# Designing a minibinder against a DUF1643 protein

How can a small helical protein grip a surface where hydrophobic side chains sit among polar and charged ones? It must cover the former without stranding the latter away from water or a partner. The DUF1643 domain-containing protein from Robertkochia marina poses this problem along a helix and its neighbouring strands and loops.

Target sequence: MTSGTWIYERSPSNRFRYALGYPGKNMLGVIGANPSTAAPGHPDRTVTRIEKFSKYWGYDGWVIFNLSPRIATHPNTLPAHLSSTVNKYNLTLIAQVLKQYPIRRLWAAWGDIIEKRAYLYKSCRQISGISECTTLEWLQLQPHTKKGHPRHPLYASSKSTLMSFNISTYSSHLKSGLSSENKPYL

Starting binder: MFKFFKKTPKNDKEIDKQAQAFLEFFKKNPDISLEAFLKNYYAKLPDAVRKRFLKLFKPYVDKENQ

This is the structural model for those sequences.
Amino acid sequence: MTSGTWIYERSPSNRFRYALGYPGKNMLGVIGANPSTAAPGHPDRTVTRIEKFSKYWGYDGWVIFNLSPRIATHPNTLPAHLSSTVNKYNLTLIAQVLKQYPIRRLWAAWGDIIEKRAYLYKSCRQISGISECTTLEWLQLQPHTKKGHPRHPLYASSKSTLMSFNISTYSSHLKSGLSSENKPYL
Amino acid sequence: MFKFFKKTPKNDKEIDKQAQAFLEFFKKNPDISLEAFLKNYYAKLPDAVRKRFLKLFKPYVDKENQ
Repeated sequence: MTSGTWIYERSPSNRFRYALGYPGKNMLGVIGANPSTAAPGHPDRTVTRIEKFSKYWGYDGWVIFNLSPRIATHPNTLPAHLSSTVNKYNLTLIAQVLKQYPIRRLWAAWGDIIEKRAYLYKSCRQISGISECTTLEWLQLQPHTKKGHPRHPLYASSKSTLMSFNISTYSSHLKSGLSSENKPYL
Repeated sequence: MFKFFKKTPKNDKEIDKQAQAFLEFFKKNPDISLEAFLKNYYAKLPDAVRKRFLKLFKPYVDKENQ
């Protein structure tokens, strides 16, 4: 087992977790909806599956970021608004970690939670527009959700593979920020 | 603020000084778009200064959002 230092960026107040991961030479990046209780050495169900399946798919490290950095065990408790400065920090940190670590692939994994708040759509568009992200390969579990969103890591199984995710096409269907039920994206 | 791009810091004291100056720049310019902030300022900082800035920025953001 690799003995490297964990990637862990949590706010002093414990309200926000911006990044959690374990470095390696070939890392899988993951974009979730919002963090829950996981910390280094103390995975929750989501992180447990990321650790298991990143290794199964041939990665020796991983890192999870989120559309919102607000820690919440239930997405329904996410605040109605996301602070502009919190959002700027989140995106700046994502850009920095993507530059510092050997991450070539991003697993889109926010599920239907993206529909809970308008700012999650905005964050998704902003993350996909970070210059460090525009050169990476985006992936998702297949099939997407019935509503057309990339599936949450809890849906990974031994028969799952990560397949290409067309972030540009997906994002174009989110331009209104309010509708995902009209058309399946390609 | 562009002046920091032309000086490579030689030690931790200079890294801290440049990171603190960049945080003050951010505080005084709250209306800079995210794209401009990342492309025109943050990305042009020396890597050590970027990392130190993020260490200062995280608790600042946390405090401002109490």

No experiment stands behind these structures or binding outcomes; all are computed. Each design makes one substitution in the reference, the best binder so far.

## 1. Q18V

Should I prioritize Q18V when choosing which binders to make?

Prediction: No; expected binding falls sharply. Binder Q18, in helix 1, has no lasting target contact, so contacts cannot explain why the variant finds no reliable pose.

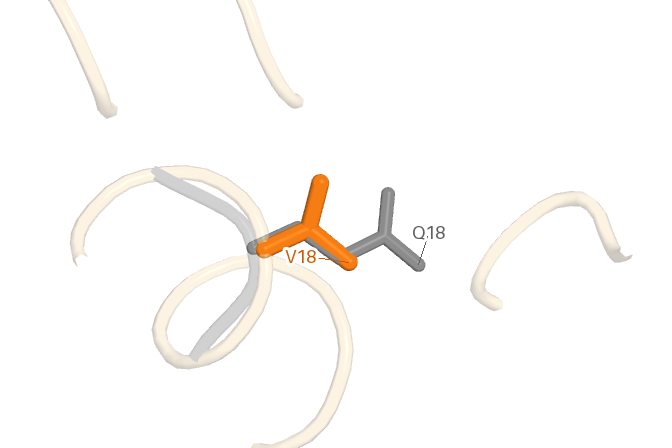
Q18V overlaid on the reference pose, old side chain gray and new orange, with no target residue (otherwise blue) near enough to draw. Throughout, dashed lines are the polar contacts of just the one model drawn; the description keeps to bonds found in a majority of the models.

## 2. D62L

Does D62L leave binding intact?

Prediction: No, it severely impairs modelled binding. In helix 3, binder D62 lies against target S11, P12 and S13, hydrogen-bonds to S13 and forms a salt bridge with R15. Leucine offers neither charge nor side-chain hydrogen bonds, probably explaining why the variant cannot be placed reliably.

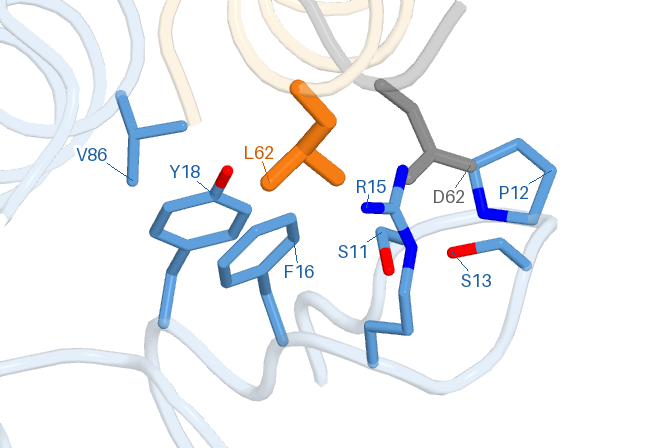
D62L overlaid on the reference pose, near target S11, P12, S13 and R15.

## 3. F57T

Briefly: what does F57T do to binding?

Prediction: It greatly weakens computed binding. Binder F57, in helix 3, rests against target Y89; with threonine, docking becomes uncertain. This small, polar side chain probably cannot replace the phenyl ring's packing.

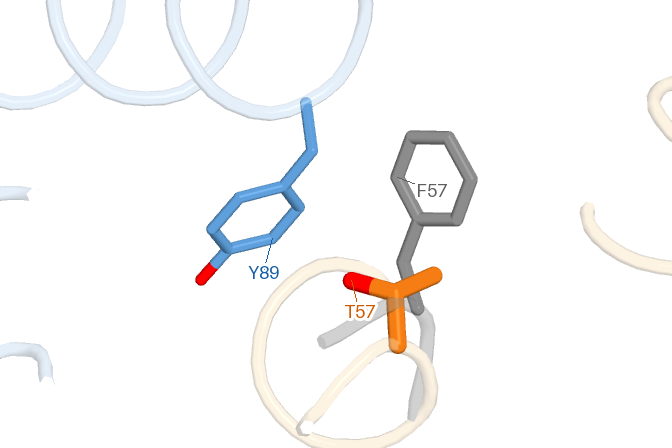
F57T overlaid on the reference pose, beside target Y89.

## 4. K58F

Is K58F worth prioritizing?

Prediction: No; predicted binding drops steeply. Binder K58, in helix 3, pairs with target E9, hydrogen-bonds to the R10 backbone and touches R10, S11, Y18 and Y89. Phenylalanine can supply neither polar interaction, a likely reason no convincing complex emerges.

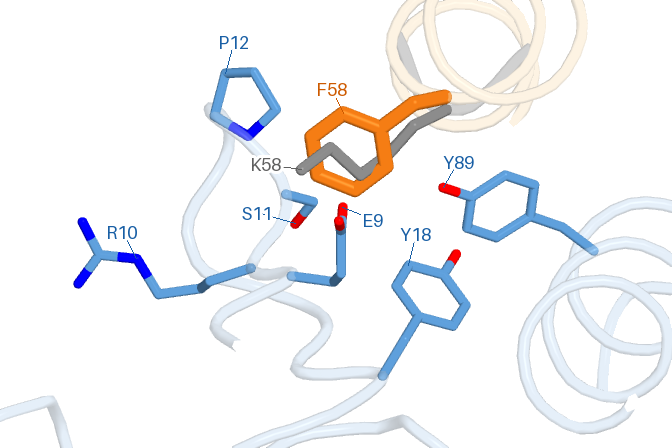
K58F among target E9, R10, Y18 and Y89.

## 5. F57L

Does binding survive F57L?

Prediction: No, expected binding is badly impaired. Leucine keeps binder position 57 hydrophobic opposite target Y89, yet gives no dependable pose. Together with F57T, this suggests that the ring's size and shape matter.

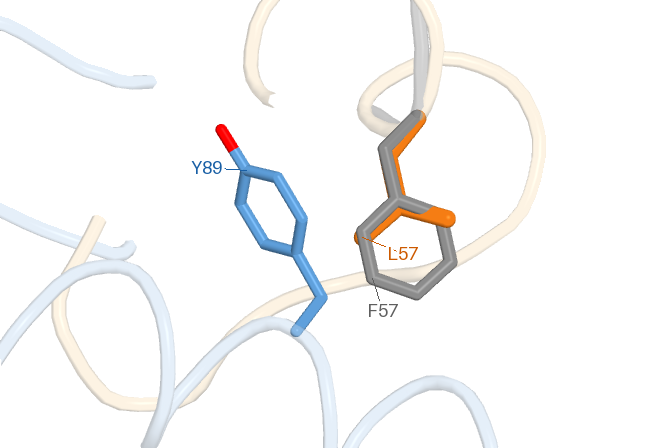
F57L overlaid on the reference pose, beside target Y89.

## 6. P30D

In brief, how does P30D affect binding?

Prediction: It strongly impairs modelled binding. Binder P30 hydrogen-bonds through its backbone to target K88. Aspartate could in principle do likewise, but the pose becomes uncertain. Proline's rigidity may hold this loop in shape.

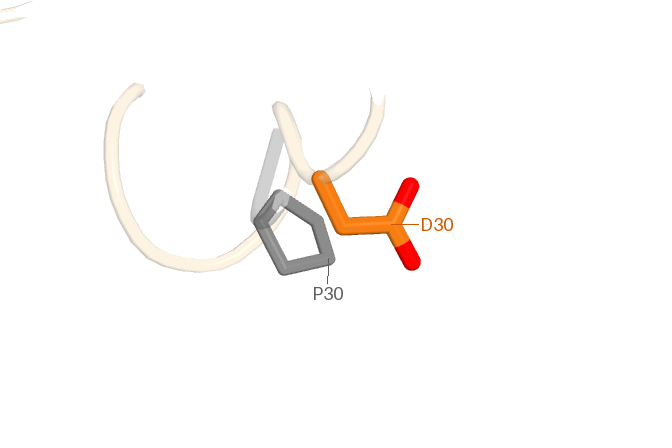
P30D overlaid on the reference pose, with no target residue near enough to draw.

## 7. V61I

Should V61I be a priority?

Prediction: No; computed binding falls far below the reference. Binder V61, in helix 3, nestles against target T85 and V86. Isoleucine adds just one carbon, yet docking becomes unreliable, suggesting little spare room.

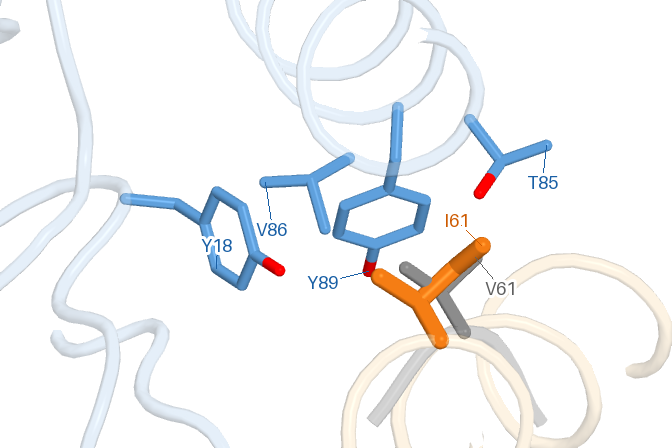
V61I beside target Y18, T85, V86 and Y89.

## 8. I32V

Does I32V preserve binding?

Prediction: No, predicted binding suffers greatly. Binder loop residue I32 hydrogen-bonds to target K88 through its backbone, which valine shares. That contact therefore does not explain the loss of a reliable pose.

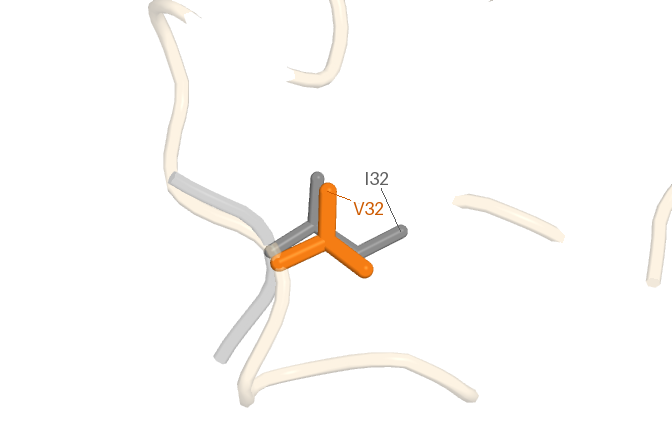
I32V overlaid on the reference pose, with no target residue near enough to draw.

## 9. V61H

Briefly: V61H and binding?

Prediction: Expected binding is much weaker. Histidine puts a larger, polar ring where binder V61 meets target T85 and V86, and no trustworthy pose results. As with isoleucine, crowding is a plausible cause.

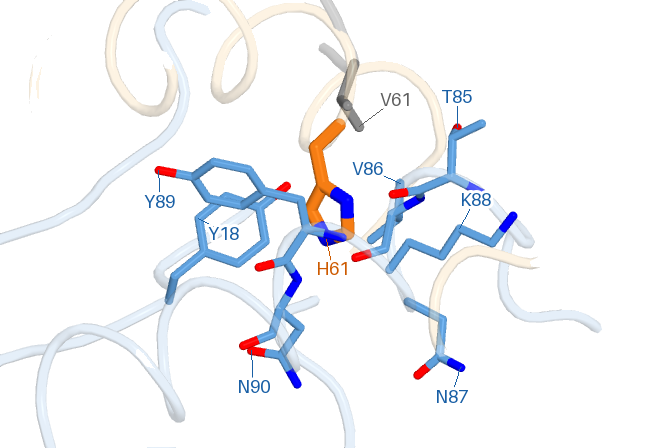
V61H overlaid on the reference pose, near target T85, V86 and Y89.

## 10. R50P

Should I put R50P forward?

Prediction: No; modelled binding falls heavily. Binder R50 hydrogen-bonds to target Q96, though it sits near the like-charged K99. Proline removes that repulsion, but also the hydrogen-bond donor, and probably distorts helix 3. Placement becomes uncertain, and the starting binder remains the reference.

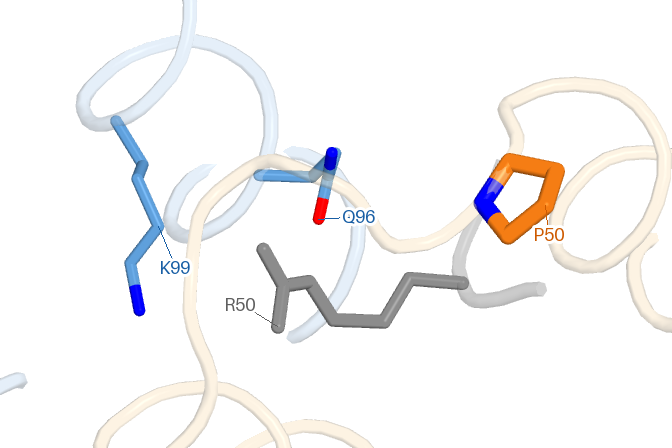
R50P overlaid on the reference pose, near target Q96 and K99.

## 11. L38I

Does L38I leave binding intact?

Prediction: Yes, and computed binding improves. In helix 2, binder L38 touches target T92, while isoleucine also reaches L91. Binder L34 gains packing against target N87, and binder F37 against target K88 and T92. The altered branching may seat helix 2 better, outweighing losses elsewhere: binder D47 and R50 stop hydrogen-bonding to target Q96, and binder K51 leaves target Q100. L38I enters the reference.

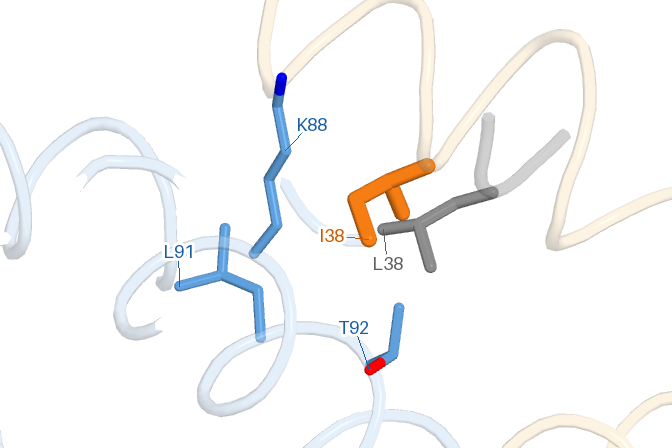
L38I beside target K88, L91 and T92.

## 12. L54Y

In short, what does L54Y do to binding?

Prediction: It sharply reduces predicted binding. Binder L54, in helix 3, fits against target Y89, T92 and Q96. Tyrosine yields no credible pose, perhaps because its long, hydroxyl-tipped ring cannot fit there.

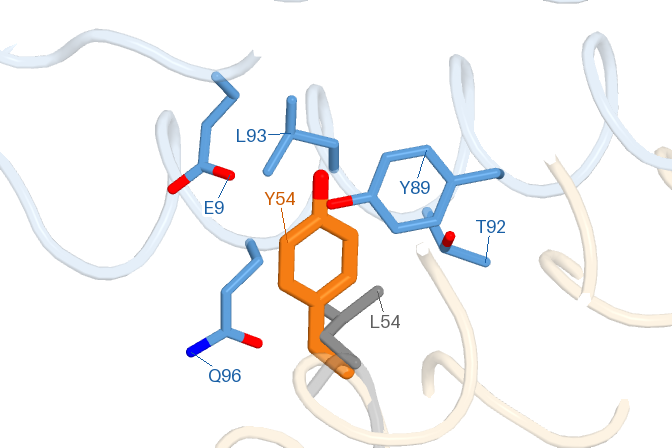
L54Y overlaid on the reference pose, near target Y89, T92, L93 and Q96.

## 13. I38H

Should I prioritize I38H?

Prediction: Yes; expected binding rises. Histidine at binder position 38 keeps contact with target L91, trades T92 for I130 and hydrogen-bonds to E132. Binder R50 loses the salt bridge it makes to target E132 in the reference. A ring that both packs and hydrogen-bonds seems to suit this mixed patch. H38 is carried forward.

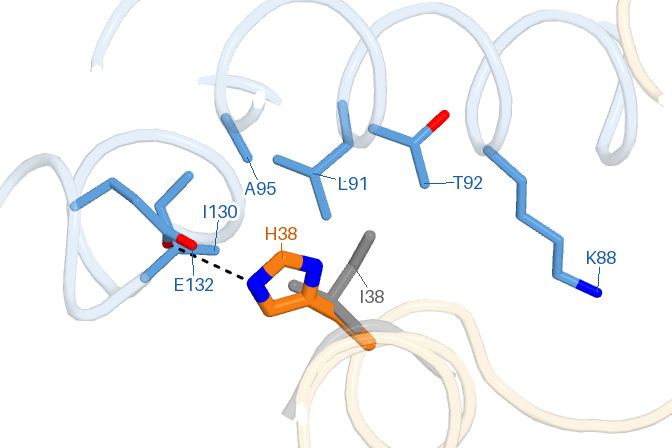
I38H among target L91, T92, I130 and E132.

## 14. F57Y

Does F57Y keep binding intact?

Prediction: No, modelled binding is far worse. Tyrosine retains binder F57's contacts with target K88 and Y89, but binder F26 loses its contact with target T85. The added hydroxyl may disturb the fit, although the contacts hardly explain so large a drop.

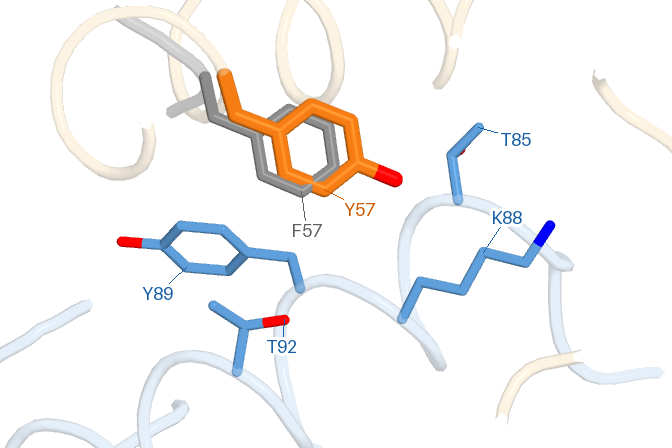
F57Y beside target T85, K88, Y89 and T92.

## 15. I32M

Briefly: how does binding respond to I32M?

Prediction: Computed binding is about the same. Methionine keeps the binder's backbone hydrogen bond to target K88. Given I32V, the loop may need more bulk than valine provides. The reference retains I32.

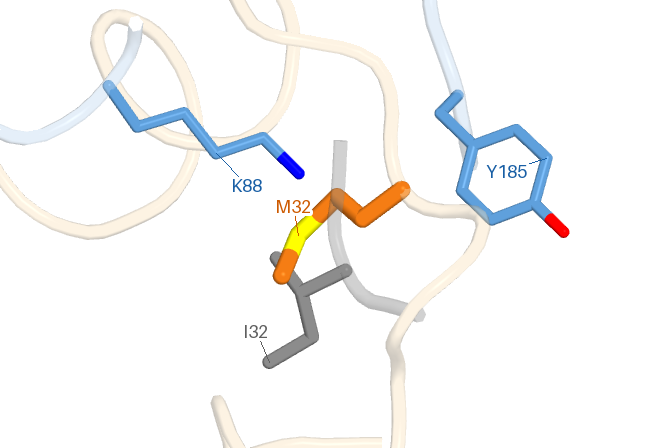
I32M near target K88 and Y185.

## 16. Y42F

Does Y42F deserve priority?

Prediction: Yes; predicted binding rises. Either ring at this helix 2 position rests on target T92. With phenylalanine, binder D47 and R50 regain hydrogen bonds to target Q96, and binder K51 again touches target Q100. Binder D47 loses a salt bridge to target K99, and binder Q66 a backbone hydrogen bond to target R15. Removing the hydroxyl may let helix 3 settle more favorably. Y42F joins the reference.

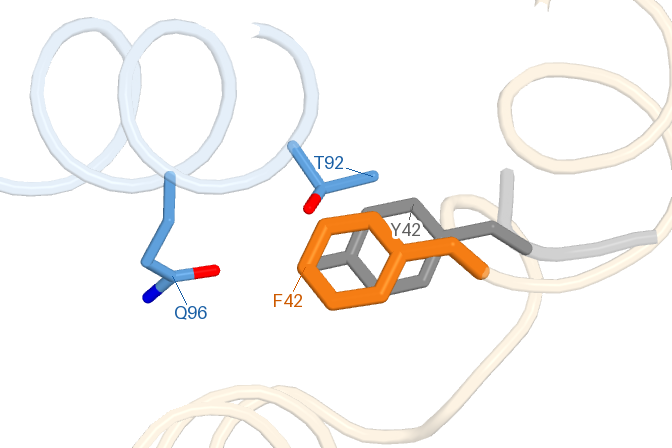
Y42F beside target T92 and Q96.

## 17. H38F

Does binding withstand H38F?

Prediction: No, expected binding is severely impaired. Binder H38 touches target L91 and I130 and hydrogen-bonds to E132. Phenylalanine gives no reliable pose. Leucine and isoleucine dock without that hydrogen bond, so the larger nonpolar ring probably contributes too.

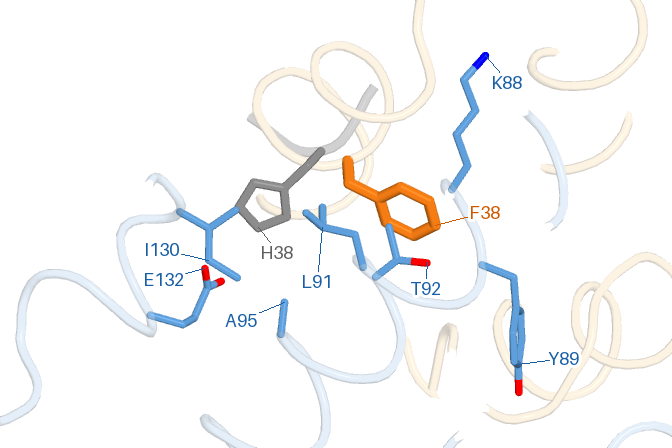
H38F overlaid on the reference pose, near target L91, I130 and E132.

## What this target wants from a binder

The best binder is design 16: MFKFFKKTPKNDKEIDKQAQAFLEFFKKNPDISLEAFHKNYFAKLPDAVRKRFLKLFKPYVDKENQ

It carries L38H, reached through isoleucine, and Y42F. Its interface is confidently modelled, and its predicted binding is far better than the starting binder's.

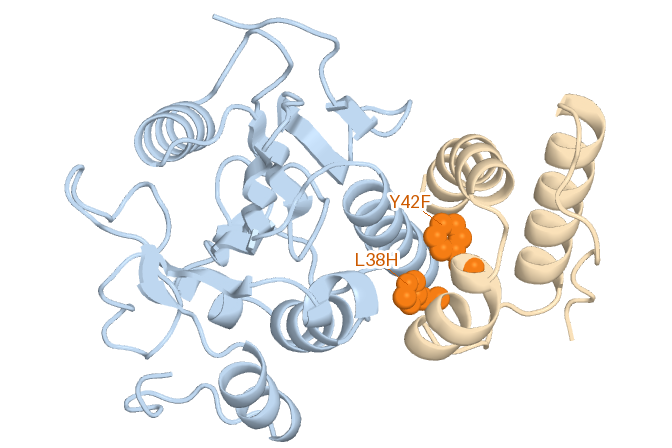
The final complex, target pale blue and binder pale orange, with binder H38 and F42 as orange spheres.

The predictions favor closely fitted hydrophobic side chains along the target helix from T85 to Q96: phenylalanine at binder positions 42 and 57, leucine at 54 and valine at 61. Around these, they favor matched polar partners: binder K58 for target E9, binder D62 for target S13 and R15, and binder H38 for target E132. The binder loop holds target K88 through its backbone, faring best with proline at 30 and isoleucine or methionine at 32.

They argue against enlarging binder residues 54 or 61, trading the charges at 58 or 62 for hydrophobic groups, shrinking or hydroxylating F57, and placing proline at 50, phenylalanine at 38, aspartate at 30, or valine at 18 or 32.